# Designing a minibinder for an octopus SCP domain

The target is an SCP domain-containing protein from Octopus bimaculoides.

Target sequence: MCHCSFLIGSLSDTEEYYMVSAHNTLRRRTNKQELKWSPYLSRWANYIIRCDEEYPGPRSAYTNFGKLFTSDRDKDQVLRVGNRKWYRRNCAVYHVVFQWGNEGYDVTRELQTGCRTPSDRDTCNHNTNIMADDIENVGCAALDCLNFKQLTCIYK

Starting minibinder: MSIAEELLEVLDDDDEDSREFAESLGDYLEDARERLRRRAADDGDDDDRDERVERYLRYVREILIDFAREVRRYLRRRR

Every structure and every effect on binding described here was computed, and none was measured.

## Helix 3 and the target's aromatic residues

The first design paired Arg39→Leu with Phe67→Val, and predicted affinity fell sharply. Binder Arg39 had no stable contact, whereas Phe67 lay against the target's Tyr18, Ser21, Ala22, Thr25, Tyr94 and Phe98. The variant could not be placed reliably on the target. Valine is probably too small to fill that patch, though the two edits cannot be judged separately.

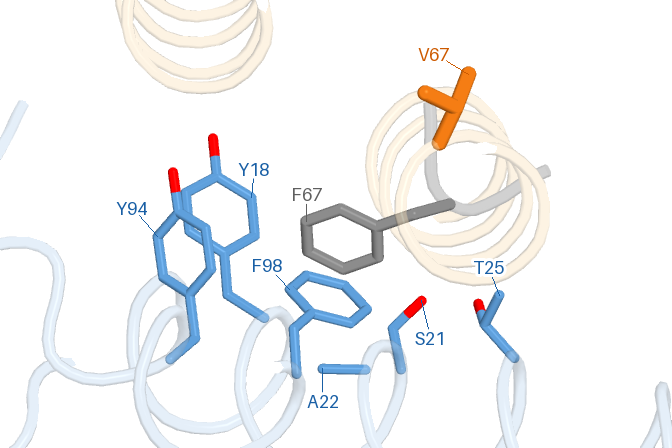
Phe67→Val, overlaid on the earlier pose near target Tyr18, Tyr94 and Phe98, with the old side chain gray, the new one orange and target residues blue. Only one of the repeated predictions is pictured each time, with dashes for its possible hydrogen bonds; a bond that most other predictions lack is treated as absent in the text.

Tyr59→His left predicted binding about the same. Both rings rested on the target's Tyr105, so the smaller one seems sufficient there. The starting sequence remained the working design.

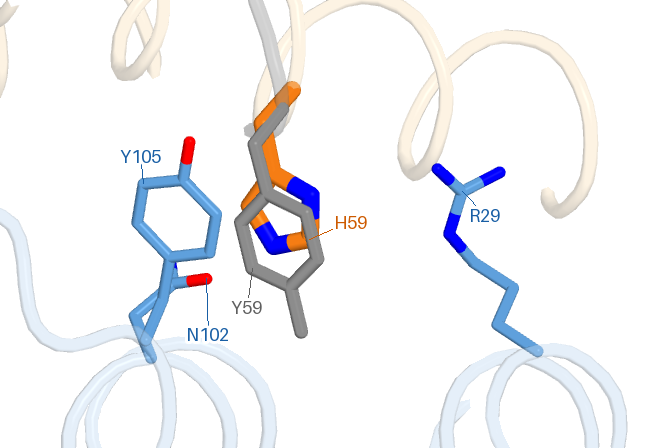
Tyr59→His beside target Arg29, Asn102 and Tyr105.

## Helix 2 and the loop before it

With Glu20→Asp, the design ranked about level. The shorter acid kept the salt bridge to target Arg84 and leaned on Arg88, while binder Tyr28 gained a hydrogen bond to the backbone of target Phe98. The edit was not kept.

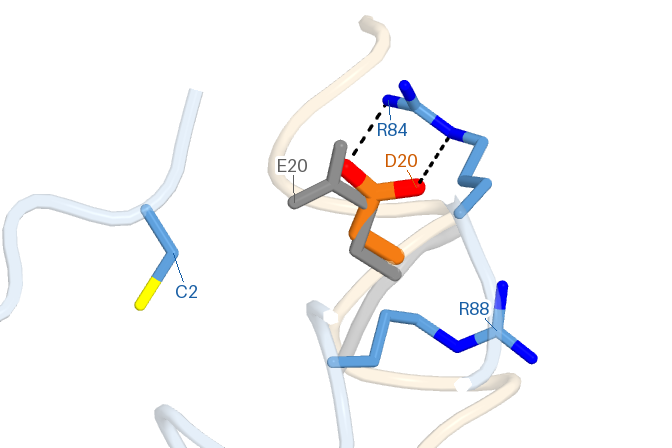
Glu20→Asp with target Cys2, Arg84 and Arg88.

Asp13→Pro was predicted to strengthen binding and entered the working design. Neither residue made lasting contact with the target from this binder loop, so contacts do not explain the gain. Proline restricts the backbone and may have steadied the loop leading into helix 2.

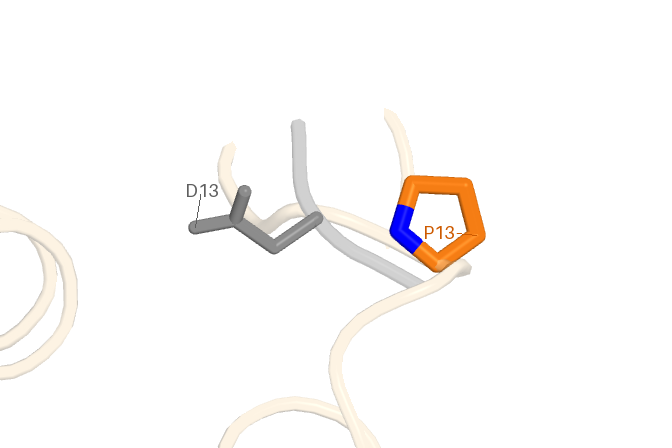
Asp13→Pro in the superimposed binders, with no target residue near enough to draw.

Tyr28→His gave a design expected to be a weaker binder, and it was dropped. The tyrosine had covered the target's His95 and Phe98. Histidine packed against His95 and hydrogen-bonded to it, but no longer reached Phe98, suggesting that the larger ring's coverage was worth more than the new bond. Binder Asp27 also lost its salt bridge to target Arg88, and binder Phe67 its contact with target Thr25.

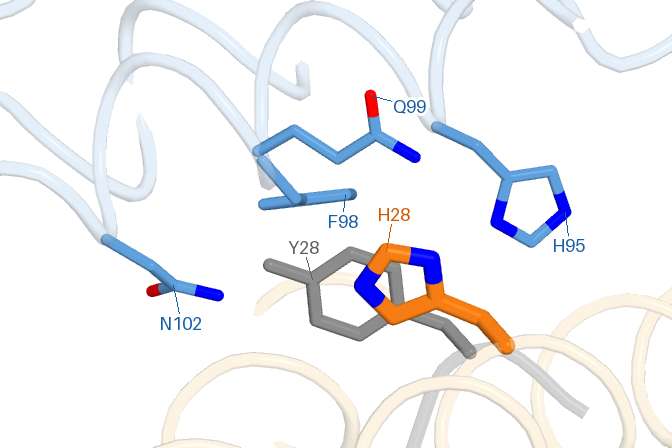
Tyr28→His among target His95, Phe98, Gln99 and Asn102.

Glu20→Asp, now tried alongside Pro13, again made little difference to predicted affinity and was left out. Either acid paired with target Arg84, so side-chain length appears unimportant here.

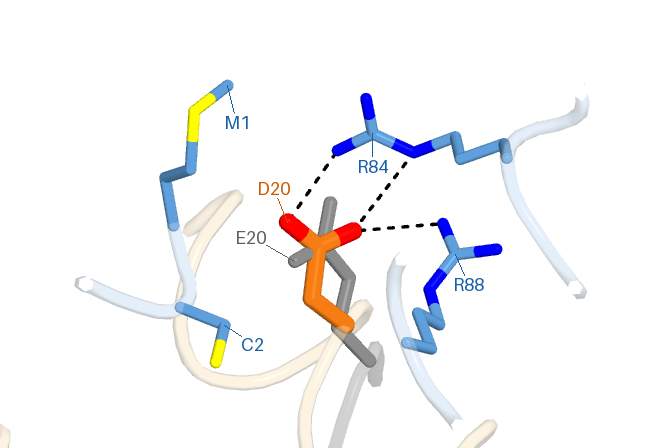
Glu20→Asp near target Met1, Cys2, Arg84 and Arg88.

Phe21→Val and Arg39→Gln came together, and predicted affinity rose. Binder Phe21 had touched the target's Tyr18 and Tyr94, while valine kept only Tyr18. Gln39 grazed target Tyr105 and Val107, where arginine had found no regular partner. The binder's Glu20, Asp27 and Asp31 lost salt bridges to target Arg84, Arg88 and Arg89, respectively, which suggests those pairings were dispensable. The contacts offer no clear reason for the gain, and neither edit can take sole credit. Both joined the working design.

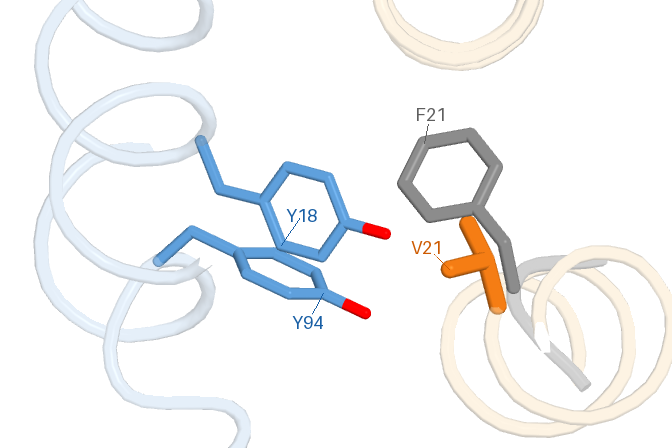
Phe21→Val next to target Tyr18 and Tyr94.

Predicted binding held steady with Asp17→Glu plus Asp27→Trp. At binder position 17, the longer acid reached a hydrogen bond with target Tyr18 that aspartate had not made. Trp27 traded a salt bridge with target Arg89 for packing against it, as aromatic rings often do with arginine. Elsewhere, binder Tyr74 lost its bond to the backbone of target Thr14. Gains and losses may have cancelled, and neither edit was kept.

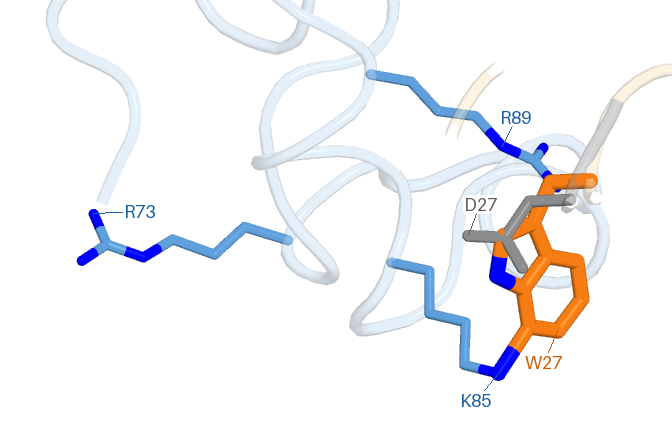
Asp27→Trp near target Arg73, Lys85 and Arg89.

## The end of helix 3, facing Tyr17 and Arg28

Glu70→Ser had little effect on predicted affinity and was not adopted. Serine replaced the salt bridge to target Arg28 with a hydrogen bond, and the binder's backbone still bonded to target Tyr17. A negative charge seems optional here.

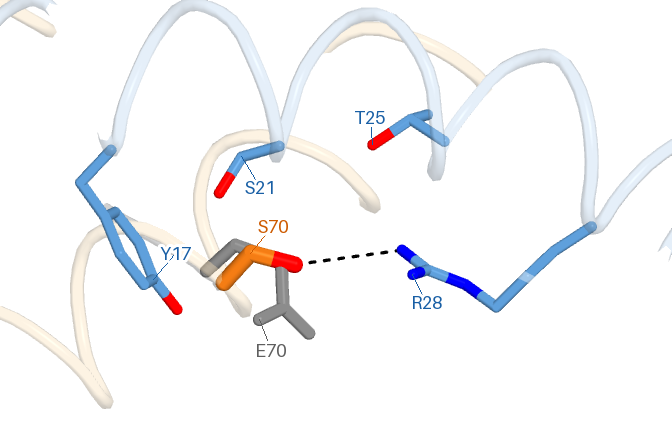
Glu70→Ser with target Tyr17, Ser21, Thr25 and Arg28.

The design combining Glu70→Trp and Tyr74→Ser ranked far worse. Trp70 kept the backbone bond to target Tyr17 and pressed against Ser21 and Arg28, without the salt bridge. Binder Tyr74 had packed on target Thr14 and Tyr17 and hydrogen-bonded to Thr14's side chain and backbone. Serine retained only the Tyr17 contact. Losing that hold on Thr14 is a plausible cause, but so is crowding by tryptophan.

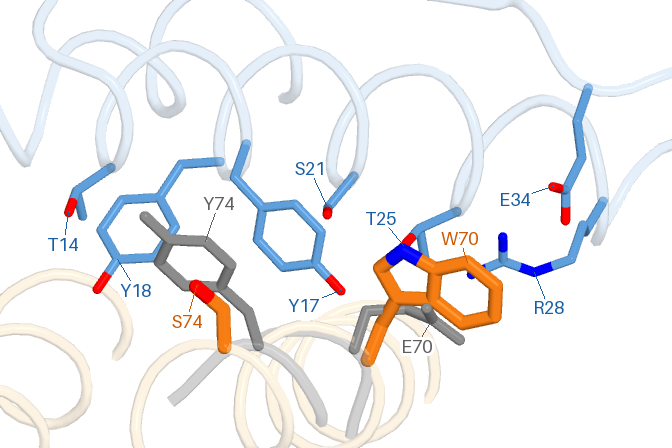
Glu70→Trp and Tyr74→Ser near target Thr14, Tyr17, Ser21 and Arg28.

Glu70→Ala with Arg78→Leu was expected to bind about as well as the working design, which stayed unchanged. Ala70 gave up the salt bridge to target Arg28 but preserved the backbone bond to Tyr17, which needs no particular side chain. Leu78 lost arginine's hydrogen bond to target Thr14. Neither lost interaction appears essential.

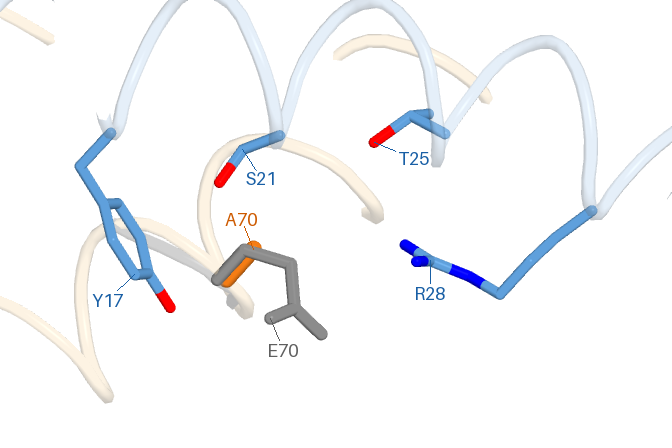
Glu70→Ala facing target Tyr17, Ser21, Thr25 and Arg28.

Glu20→Asp, Phe67→Glu, Glu70→Asp and Tyr74→Arg together were predicted to weaken binding greatly, and no dependable binding arrangement emerged. Beforehand, binder Glu20 had leaned on target Arg88, Glu70 had paired with Arg28, and Tyr74 had held Thr14 and Tyr17. Replacing Phe67 with an acid is the leading suspect, since burying a charge against the target's Tyr18, Ala22, Tyr94 and Phe98 should be costly. The other edits may have contributed.

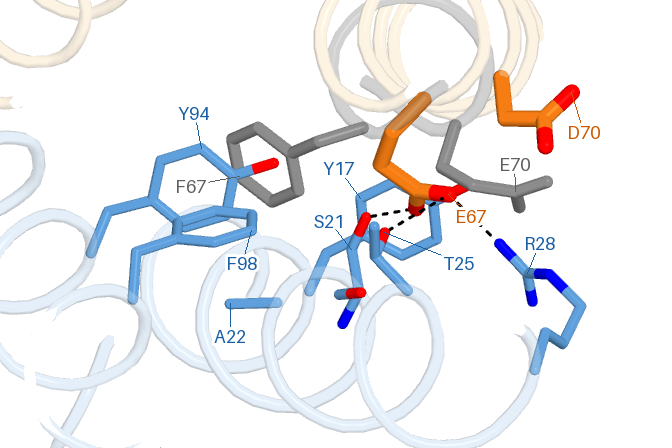
Phe67→Glu and Glu70→Asp with target Tyr17, Arg28, Tyr94 and Phe98.

## Acidic residues on the binder's flanks

Predicted affinity barely moved with Asp66→Glu, and the edit was set aside. Aspartate had formed a salt bridge with target Arg29. The longer glutamate lay along Thr25 and paired with Arg28 instead, apparently an even exchange.

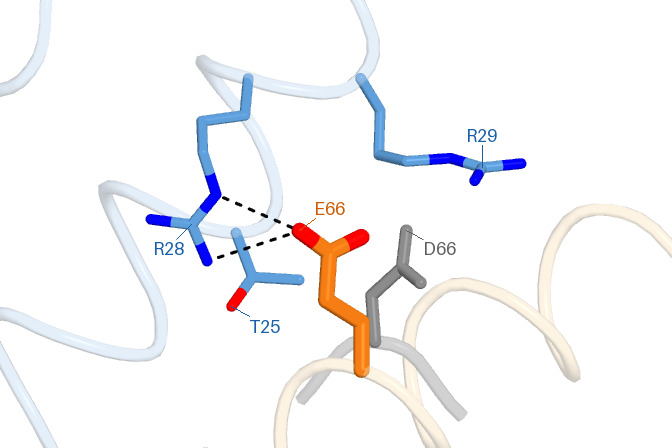
Asp66→Glu beside target Thr25, Arg28 and Arg29.

Asp66→Ala also ranked about the same and was not kept. Alanine only brushed target Thr25, and the salt bridge to Arg29 disappeared. That bridge probably added little, as is common when water competes for charged groups at an interface's edge.

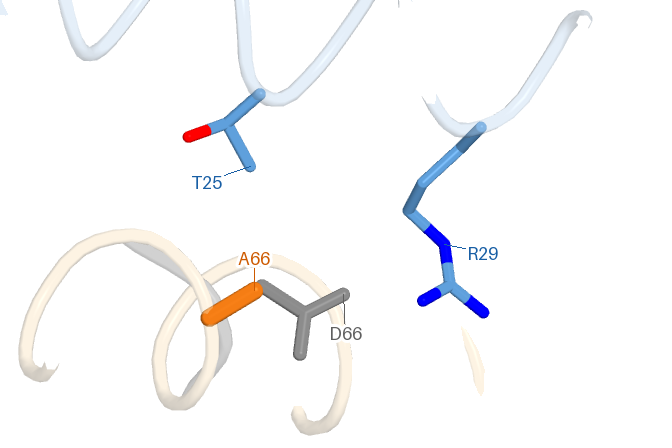
Asp66→Ala near target Thr25 and Arg29.

Glu16→Ser brought no real change in predicted binding, so the working design kept its glutamate. Neither side chain engaged the target consistently. Elsewhere, binder Tyr74 gained contact with target Tyr18, while binder Leu36 and Arg52 stopped packing on target Val107.

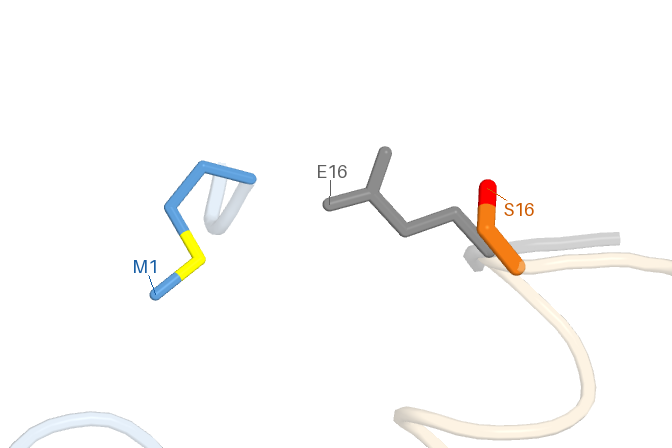
Glu16→Ser near target Met1.

## Both helices around Phe98

The combination of Glu23→Asp, Leu25→Ile, Arg55→Leu and Phe67→Met was expected to be a much weaker binder. Binder Glu23 and Arg55 had formed salt bridges with target Arg88 and Glu110, respectively, and Leu25 had packed beside Phe67 on target Tyr94 and Phe98. The variant's position on the target was too uncertain to assign new contacts. Flexible methionine and branched isoleucine may fit this aromatic patch poorly despite being hydrophobic, but no single edit can be blamed.

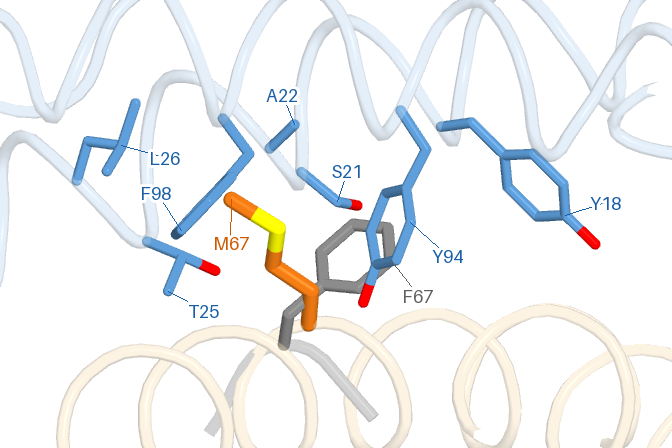
Phe67→Met among target Tyr18, Ala22, Leu26, Tyr94 and Phe98.

With Asp17→Glu, Ala32→Tyr, Ile63→Met and Asp66→Glu, predicted binding was stronger, and all four edits were carried forward. Binder Glu17 again hydrogen-bonded to target Tyr18. Tyr32 packed on target Asn102 and bonded to its backbone, where alanine had made no stable contact, although binder Tyr56 lost its packing on that residue. Met63 kept isoleucine's contacts with target Leu26, Arg29 and Phe98. Glu66 lay on target Thr25 and added a salt bridge to Arg28 while keeping the one to Arg29.

Glu66 alone, and Glu17 with Trp27, had made little difference earlier. That makes Tyr32's added surface an appealing explanation, but Met63 or the combination could also be responsible.

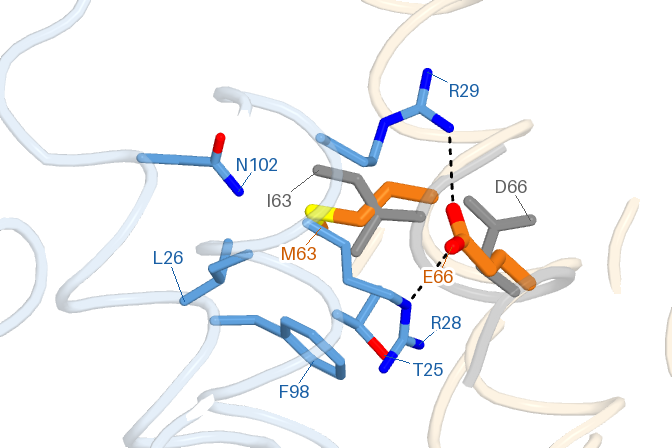
Ile63→Met and Asp66→Glu with target Thr25, Leu26, Arg28, Arg29 and Phe98.

## What the target wants from a binder

The best design overall carried Asp13→Pro, Asp17→Glu, Phe21→Val, Ala32→Tyr, Arg39→Gln, Ile63→Met and Asp66→Glu. Its predicted binding was far stronger than the starting design's, with a confidently modelled interface.

Final minibinder: MSIAEELLEVLDPDDEESREVAESLGDYLEDYRERLRRQAADDGDDDDRDERVERYLRYVREMLIEFAREVRRYLRRRR

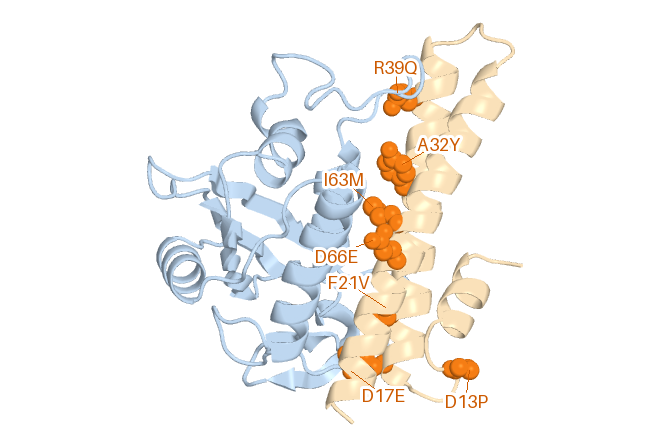
The final complex, with the target pale blue, the binder pale orange and side chains that differ from the start shown as orange spheres.

The predictions favor a hydrophobic center over the target's Tyr18, Tyr94 and Phe98. Binder Phe67 spanned all three, supported by Val21, Leu25, Met63, Leu64 and Val71. They also favor tyrosines that both pack and hydrogen-bond: binder Tyr28 against target His95, Phe98 and Asn102, Tyr32 against Asn102, and Tyr74 against Thr14 and Tyr17. Of these, only Tyr28 was tested on its own.

Around that center, the best design used small or polar residues. Binder Ser24 hydrogen-bonded to target Tyr94 and His95, and Gln39 ended up bonding to the backbone of target Tyr105 and Val107. Proline was favored in the binder loop at position 13, away from the target.

Acids at binder positions 62, 66 and 70 complemented target Arg28 and Arg29, but the charge at either 66 or 70 could be removed at little predicted cost. The predictions argue against shrinking Tyr28 to histidine and, less directly, against pairing a bulky residue at 70 with a small one at 74. Above all, they favor keeping Phe67: every design that replaced it ranked far worse, though each carried other edits too.